User: The target is UPF0235 protein DCQ77_11960 from Betaproteobacteria: MQFEPEQARILLYVQPGASSSEIVGLHDGALKLRVAAAAVDGKANTMVCHLIADAFALPRRCVKITVGAKSRRKTIIITPLDGEAAQKLEEMGKRYDKSS

The starting nanobody, numbered sequentially along its chain, is: QVQLQESGGGLVQAGGSLRLSCAASGHTSSIYAMGWFRQAPGKEREFVGAILLYGDFTSYADSVKDRFTISRDNAKNTVYLEMNNLKPEDTAVYYCAASASVIFIPSRQGTYNYWGQGTQVTVSS

Computed backbone of the complex, before any changes:
């Protein structure tokens, strides 16, 4: 019996240079983050991945930026993703995606 | 608002093939993925497969991986499900779904925001 990995994709809008790092809510169809790093790509991107991993209780190694490393709009891929983690992410996504 | 309309369902003999279509209309620029789910009588709706509308990514349930193919025609805002070597256990209502969610997991219904009305596929032995 073998567990098949899944992957999640998260659309982000990242605001650097904040006083603290936190998930703020939605911004134009993306999950808005504030990060306490200067606008230098390397440090902000590292803080983004760590913030996402820690917020969703995921191993940091499984969270990577796949699109938009030099942009405020970024796409994160999370893989591998077991069923428990996938269910938790789905539930959290519903909280952010309220449209009605 | 995005509206999804499935078509192409019907009755087919085991071993046969069928192609489903799902046309998206409305605010289609807001969606970036589409998928197919199915529900047999008395069972929960289950994942069949998904495709990103931008980029080169598809995902399939293991039970259909070698038999079903998802493709898209962005000019027509349409996604297709080509089903080959159909089996009686493939009998279900097939639903098209689309995602504009900030978190997208292909196999998870809760990451899809729009759903079609479903089209019946019946595979006879």
């Amino acid at each position: 019996m073998q567990f098949e990995p899944e992957q999640a994709r998260i659309l982000l809008y990242v605001q650097p240079g904040a006083s603290s790092s936190e998930i703020v809510g939605l911004h134009d169809g993306a999950l808005k983050l504030r990060v306490a790093a200067a606008a230098v790509d390397g440090k902000a991107n590292t803080m983004v991945c760590h913030l996402i991993a820690d917020a969703f209780a995921l191993p940091r190694r499984c969270v990577k930026i796949t699109v938009g490393a030099k942009s405020r709009r970024k796409t994160i891929i999370i893989t591998p993703l077991d069923g428990e983690a996938a269910q938790k992410l789905e539930e959290m996504g519903k909280r952010y995606d309220k449209s009605s | 608002q995005v509206q999804l309309q499935e078509s192409g369902g019907g009755l087919v003999q085991a071993g046969g093939s069928l192609r489903l279509s799902c046309a998206a209309s409305g605010h289609t620029s807001s969606i970036y993925a589409m998928g197919w789910f199915r529900q047999a009588p008395g069972k929960e709706r289950e994942f069949v497969g998904a495709i990103l509308l931008y980029g080169d990514f598809t995902s399939y349930a293991d039970s259909v991986k070698d038999r079903f193919t998802i493709s898209r025609d962005n000019a027509k805002n349409t996604v297709y499900l080509e089903m080959n070597n159909l089996k009686p256990e493939d009998t279900a209502v097939y639903y098209c779904a689309a995602s504009a969610s900030v978190i997208f997991i292909p196999s998870r219904q809760g990451t899809y925001n729009y759903w079609g009305q479903g089209t019946q596929v019946t595979v006879s032995s």

Expert: All structures here are computed, and every effect on binding is a prediction drawn from them rather than a measurement.

User: What happens on changing the binder's isoleucine 105 to valine?

Expert: Predicted affinity rises, and this becomes the working design. In CDR3, Ile105 rests against target Ala8, Ala86 and Leu89; the shorter valine keeps the helix residues Ala86 and Leu89. Nearby, binder Asn113 takes over hydrogen bonding to target Asp97 from Ser101 and Val102. A smaller hydrophobic group may let the loop settle better, though the contacts offer no clear explanation.

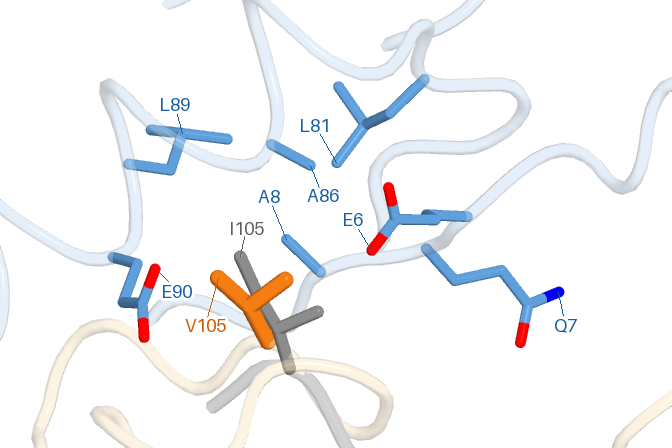
Isoleucine 105 to valine near target Ala8, Ala86 and Leu89, with the old side chain gray, the new one orange and target residues blue. In every panel, a dashed line is a polar contact in that particular model; some don't hold up in repeat predictions, and the text doesn't count them.

User: What about tyrosine 32 to methionine with phenylalanine 57 to tyrosine?

Expert: Predicted affinity is about the same, so the working design stands. In CDR1, Tyr32 lies against target Leu11, which methionine only grazes. In CDR2, position 57 trades target Gln7 and Ile77 for Arg9. Binder Ala100 gains a backbone hydrogen bond with target Lys98, so gains and losses may cancel.

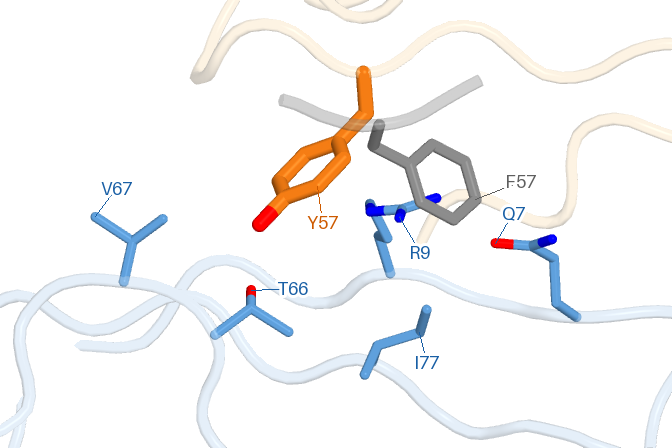
Phenylalanine 57 to tyrosine near target Gln7, Arg9 and Ile77.

User: And phenylalanine 104 to alanine?

Expert: This is predicted to be harmless, but brings no gain and is not kept. The CDR3 residue loses its ring's contact with target Arg9 while retaining its backbone hydrogen bond to that strand residue. The main chain appears to matter more here than the ring.

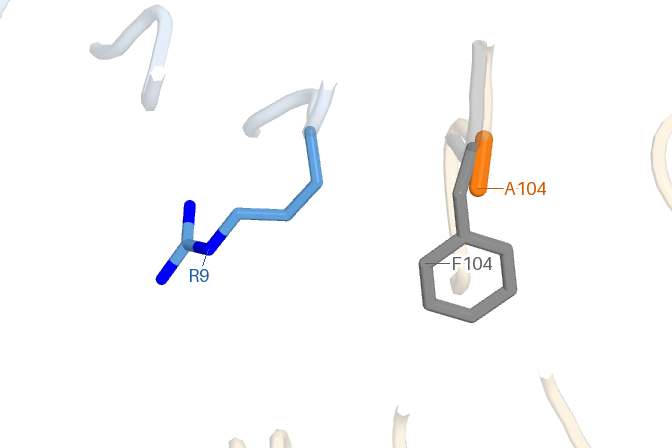
Phenylalanine 104 to alanine beside target Arg9.

User: How do serine 30 to tryptophan and tyrosine 32 to glutamate fare?

Expert: The variant is predicted to bind more tightly and becomes the working design. Ser30 has no lasting contact, whereas tryptophan reaches target Ser99. Glu32 keeps tyrosine's contact with target Leu11 and adds a salt bridge to Lys98, whose backbone also pairs with binder Ala100. CDR1 now engages the target's tail, plausibly helped by opposite charges, though either change could be responsible.

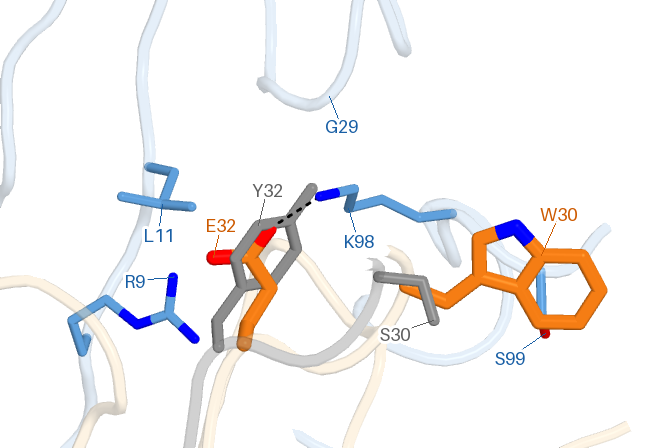
Serine 30 to tryptophan and tyrosine 32 to glutamate near target Leu11, Lys98 and Ser99.

User: What comes of glutamate 32 to tryptophan with glutamine 109 to histidine?

Expert: Predicted affinity falls, and neither change is kept. Trp32 touches target Arg9 and Leu11 but cannot form the salt bridge with Lys98. Binder Trp30 and Ala100 also let go of the tail. Position 109 in CDR3 merely brushes target Glu90 either way, making position 32 the likelier cause.

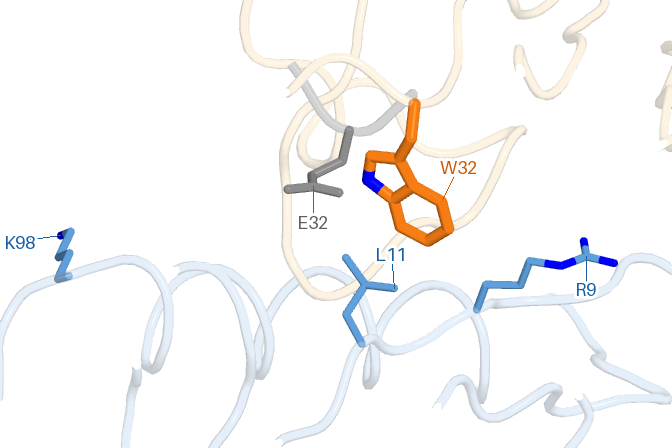
Glutamate 32 to tryptophan near target Arg9, Leu11 and Lys98.

User: What about serine 101 to asparagine and proline 106 to isoleucine?

Expert: Predicted binding is essentially unchanged, so the working design stays. Ser101 hydrogen bonds to the backbone of target Gly93 and Tyr96; asparagine keeps only Gly93. Ile106, unlike proline, has a backbone NH to offer, and it pairs with target Gln7. These CDR3 effects may offset each other.

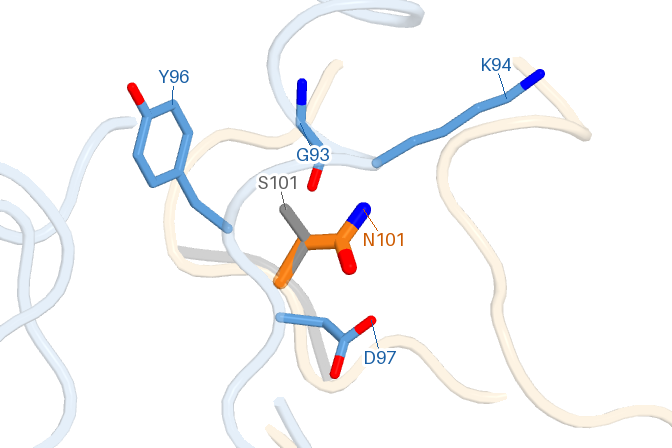
Serine 101 to asparagine near target Gly93 and Tyr96.

User: And valine 102 to isoleucine with glutamine 109 to asparagine?

Expert: This is a poorer predicted binder and is set aside. Val102 nestles among target Leu26, Gly29, Ala30, Leu31 and Tyr96, making backbone hydrogen bonds with Leu11 and Tyr96. Isoleucine touches more of the target but loses the Tyr96 bond, perhaps because extra bulk displaces the main chain. Position 109 still only skims target Glu90.

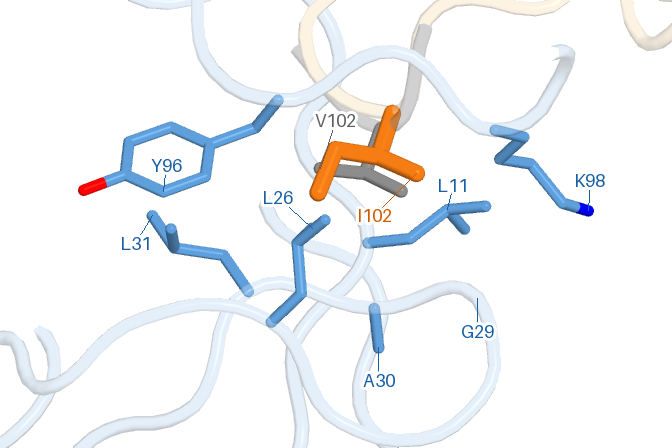
Valine 102 to isoleucine among target Leu11, Leu26, Ala30, Leu31 and Tyr96.

User: What do isoleucine 103 to glutamate and proline 106 to phenylalanine do?

Expert: Predicted affinity falls sharply, and both are dropped. Ile103 sits among target Ile10, Leu89, Met92 and Gly93, while Pro106 hardly meets Gln7 and Ala8. The variant has no reliable placement, so its contacts are unknown. Burying a charge in that hydrophobic pocket would be costly, although phenylalanine may contribute.

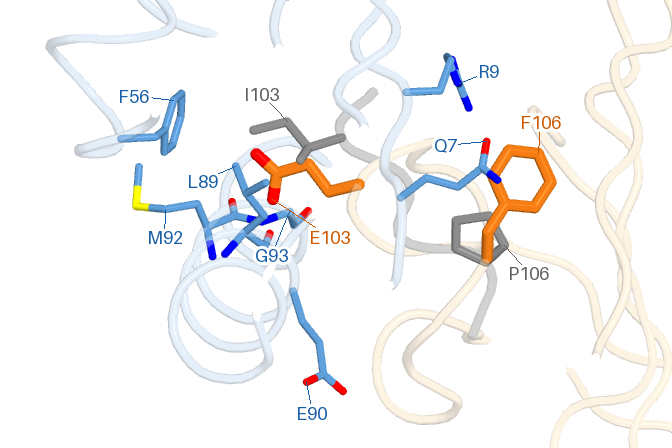
Isoleucine 103 to glutamate and proline 106 to phenylalanine, laid onto the earlier design's pose near target Gln7, Leu89 and Met92.

User: How about tryptophan 30 to aspartate with arginine 108 to tyrosine?

Expert: The pair is predicted to be very harmful and is not kept. Arg108 in CDR3 forms salt bridges with target Glu6 and Glu90. Tyrosine preserves the contacts with target Gly83, Ala86, Gln87 and Glu90, but lacks the charge. Asp30 touches target Lys98 instead of Ser99. The missing salt bridges are a plausible cause, though this step cannot separate the changes.

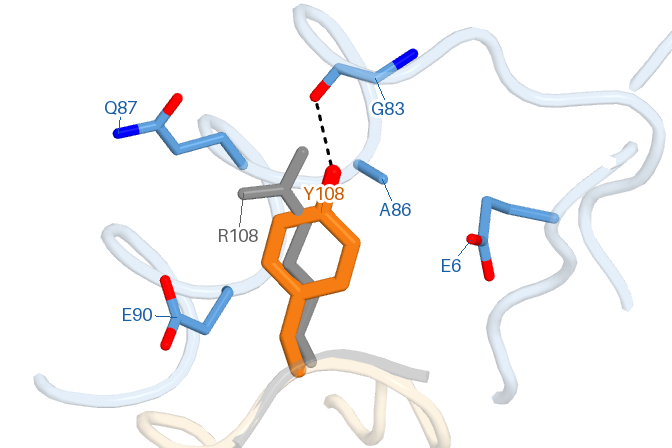
Arginine 108 to tyrosine near target Glu6, Gly83, Ala86 and Glu90.

User: What follows from serine 107 to aspartate and glycine 110 to alanine?

Expert: The variant is predicted to bind far more weakly, so the working design holds. Ser107 hydrogen bonds to target Glu6; aspartate loses this, possibly through charge repulsion, and only grazes Pro5. Ala110 keeps glycine's backbone bond to target Glu90 but sets a methyl group against that residue, which might strain the CDR3 loop.

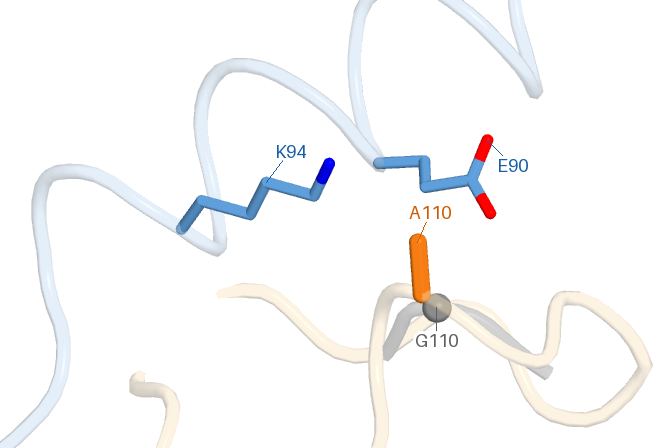
Glycine 110 to alanine near target Glu90 and Lys94.

User: What if glycine 110 to alanine comes with glutamate 32 to phenylalanine?

Expert: Predicted affinity decreases greatly, and both are discarded. Phe32 keeps target Leu11 but loses the Lys98 salt bridge, and binder Trp30 and Ala100 release the tail. Ala110 presses against target Glu90 and Lys94, and the binder shifts position. Alanine's presence in this step and the previous one suggests that glycine suits the spot, without isolating it.

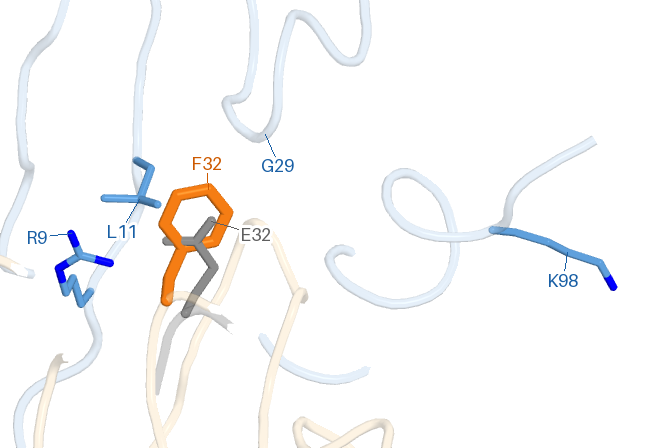
Glutamate 32 to phenylalanine near target Leu11 and Lys98.

User: And valine 105 to asparagine with arginine 108 to serine?

Expert: This is a much poorer predicted binder and goes no further. No dependable bound arrangement emerges. Asparagine puts a polar group where valine meets target Leu89, and serine has neither arginine's reach nor its charge for target Glu6 and Glu90. Either could undermine binding.

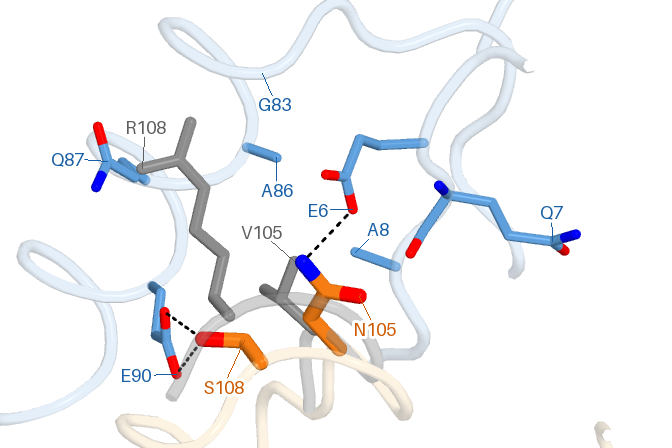
Valine 105 to asparagine and arginine 108 to serine near target Glu6, Ala86 and Glu90.

User: What about valine 102 to leucine and isoleucine 103 to serine?

Expert: Predicted affinity falls steeply, leaving the working design in place. The variant cannot be positioned with confidence. Leucine may fit poorly in valine's niche beside target Leu26 and Ala30, while small, polar serine would leave the pocket at target Ile10 and Leu89 underfilled.

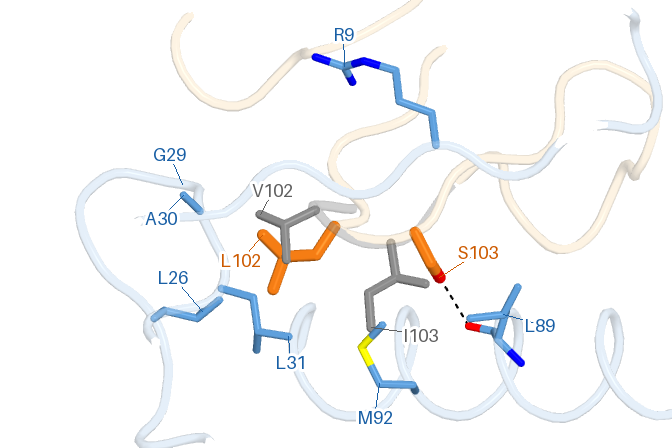
Valine 102 to leucine and isoleucine 103 to serine near target Leu26, Ala30, Leu89 and Met92.

User: What does isoleucine 103 to glycine do alone?

Expert: It is predicted to be severely harmful and is not adopted. Again there is no trustworthy placement, and here one change suffices. Glycine removes the side chain that meets target Ile10, Leu89, Met92 and Gly93, and makes the backbone more flexible. Together with the glutamate and serine variants, this suggests Ile103 is a hydrophobic anchor.

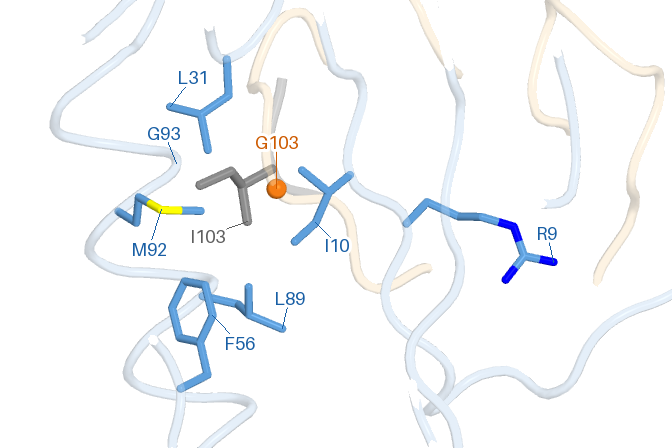
Isoleucine 103 to glycine near target Ile10, Leu89, Met92 and Gly93.

User: How do isoleucine 31 to leucine and asparagine 113 to aspartate fare?

Expert: The variant is predicted to bind more weakly and is passed over. Position 31 in CDR1 makes no persistent contact either way. In CDR3, Asn113 hydrogen bonds to target Asp97, whereas aspartate brings a like charge close to it. That repulsion is the likelier explanation.

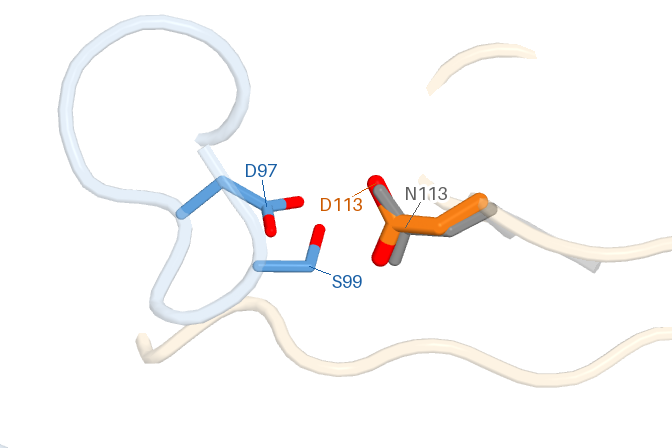
Asparagine 113 to aspartate near target Asp97 and Ser99.

User: And valine 105 to tyrosine with glycine 110 to histidine?

Expert: Predicted affinity decreases sharply, so neither is retained. Val105 touches target Leu89, and Gly110 hydrogen bonds to target Glu90 through its backbone. Rings at these positions may crowd the target's helix, but without a credible bound structure that remains an inference.

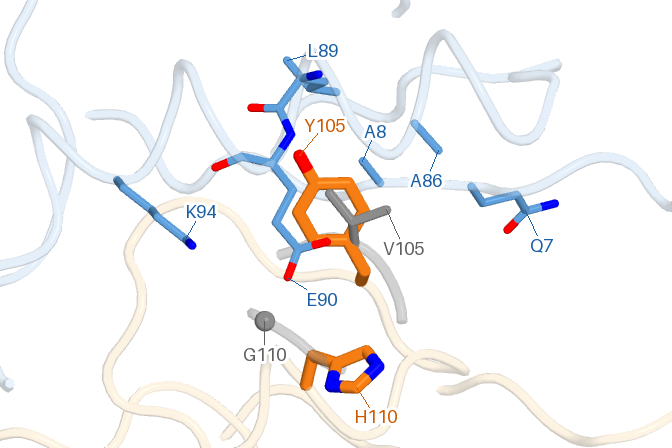
Valine 105 to tyrosine and glycine 110 to histidine near target Ala86, Leu89, Glu90 and Lys94.

User: What about serine 101 to glutamine and phenylalanine 104 to tyrosine?

Expert: Predicted affinity increases, making this the working design. Gln101 stays against target Gly93 but gives up serine's hydrogen bonds. Tyr104 keeps the backbone bond with target Arg9 and also lies against it, a common pairing for an aromatic ring and arginine. Binder Tyr114 gains a hydrogen bond to target Ser99, while Ile103 loses some contact. The mixed picture credits neither change alone.

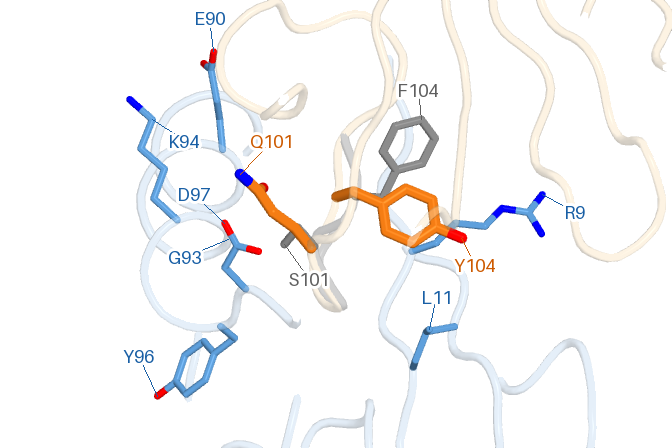
Serine 101 to glutamine and phenylalanine 104 to tyrosine near target Arg9, Gly93 and Tyr96.

User: What happens with alanine 100 to lysine and valine 102 to tyrosine?

Expert: The result is a far poorer predicted binder and is not carried forward. Lys100 loses alanine's backbone bond with target Lys98, perhaps through repulsion. Tyr102 keeps the backbone bond with target Leu11 but loses the one with Tyr96, along with contacts to Gly29, Leu31 and Lys98. As with isoleucine and leucine, a larger residue seems ill suited to this niche.

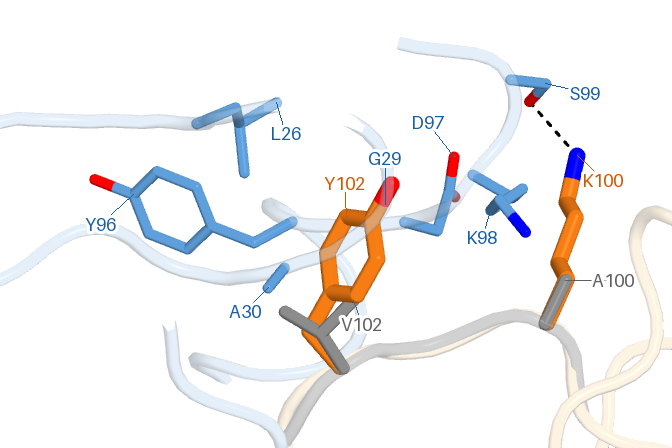
Alanine 100 to lysine and valine 102 to tyrosine near target Leu26, Tyr96 and Lys98.

User: And glycine 55 to glutamate with alanine 100 to threonine?

Expert: The pair is predicted to be helpful and joins the working design. Gly55 in CDR2 has no regular partner, whereas glutamate forms a salt bridge with target Arg9. Thr100 retains the backbone bond with target Lys98 and adds hydrogen bonds to Asp97 and Ser99. Both offer complementary polar groups, so either or both may account for the gain.

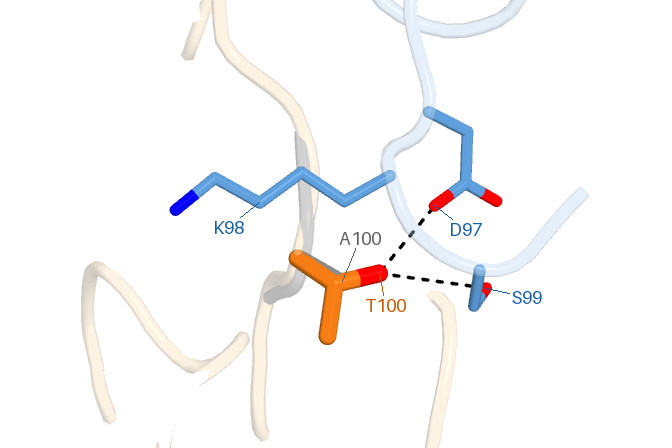
Alanine 100 to threonine near target Asp97, Lys98 and Ser99.

User: Which design is best overall?

Expert: The current working design is, and it is predicted to bind far more tightly than the starting nanobody, with a confidently modeled interface. It carries Trp30, Glu32, Glu55, Thr100, Gln101, Tyr104 and Val105: QVQLQESGGGLVQAGGSLRLSCAASGHTSWIEAMGWFRQAPGKEREFVGAILLYEDFTSYADSVKDRFTISRDNAKNTVYLEMNNLKPEDTAVYYCAASTQVIYVPSRQGTYNYWGQGTQVTVSS

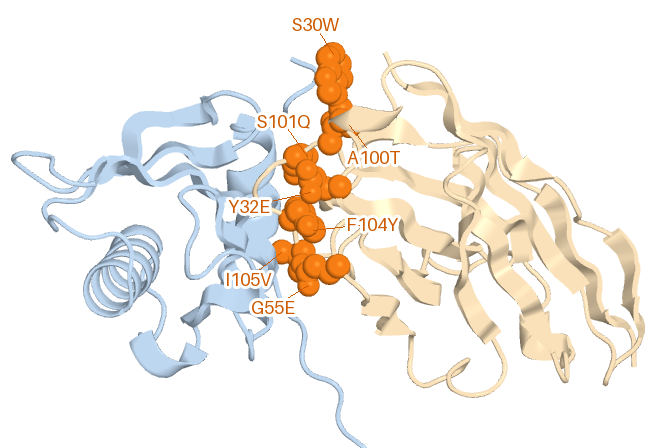
The whole final complex, with the target pale blue, the binder pale orange and side chains that differ from the start shown as orange spheres.

User: What does this target want from a binder?

Expert: The predictions favor a CDR3 that pairs its backbone with target Arg9, Leu11, Tyr96 and Lys98 and supplies closely fitting hydrophobic side chains. Binder Ile103 has the clearest support as an anchor, with compact valines at 102 and 105. Position 104 tolerates alanine as well as an aromatic ring.

Around this core, they favor complementary charges and hydrogen bonds, though the evidence comes mostly from paired changes. Binder Arg108 meets target Glu6 and Glu90, Glu32 meets Lys98, and Glu55 meets Arg9. Neutral polar residues suit binder positions 100, 107 and 113, while Trp30 rests on the target's tail.

They disfavor shrinking or charging binder position 103, enlarging 102 or Gly110, putting asparagine or tyrosine at 105, removing the charges at 32 and 108, and placing like charges beside target Glu6, Asp97 or Lys98.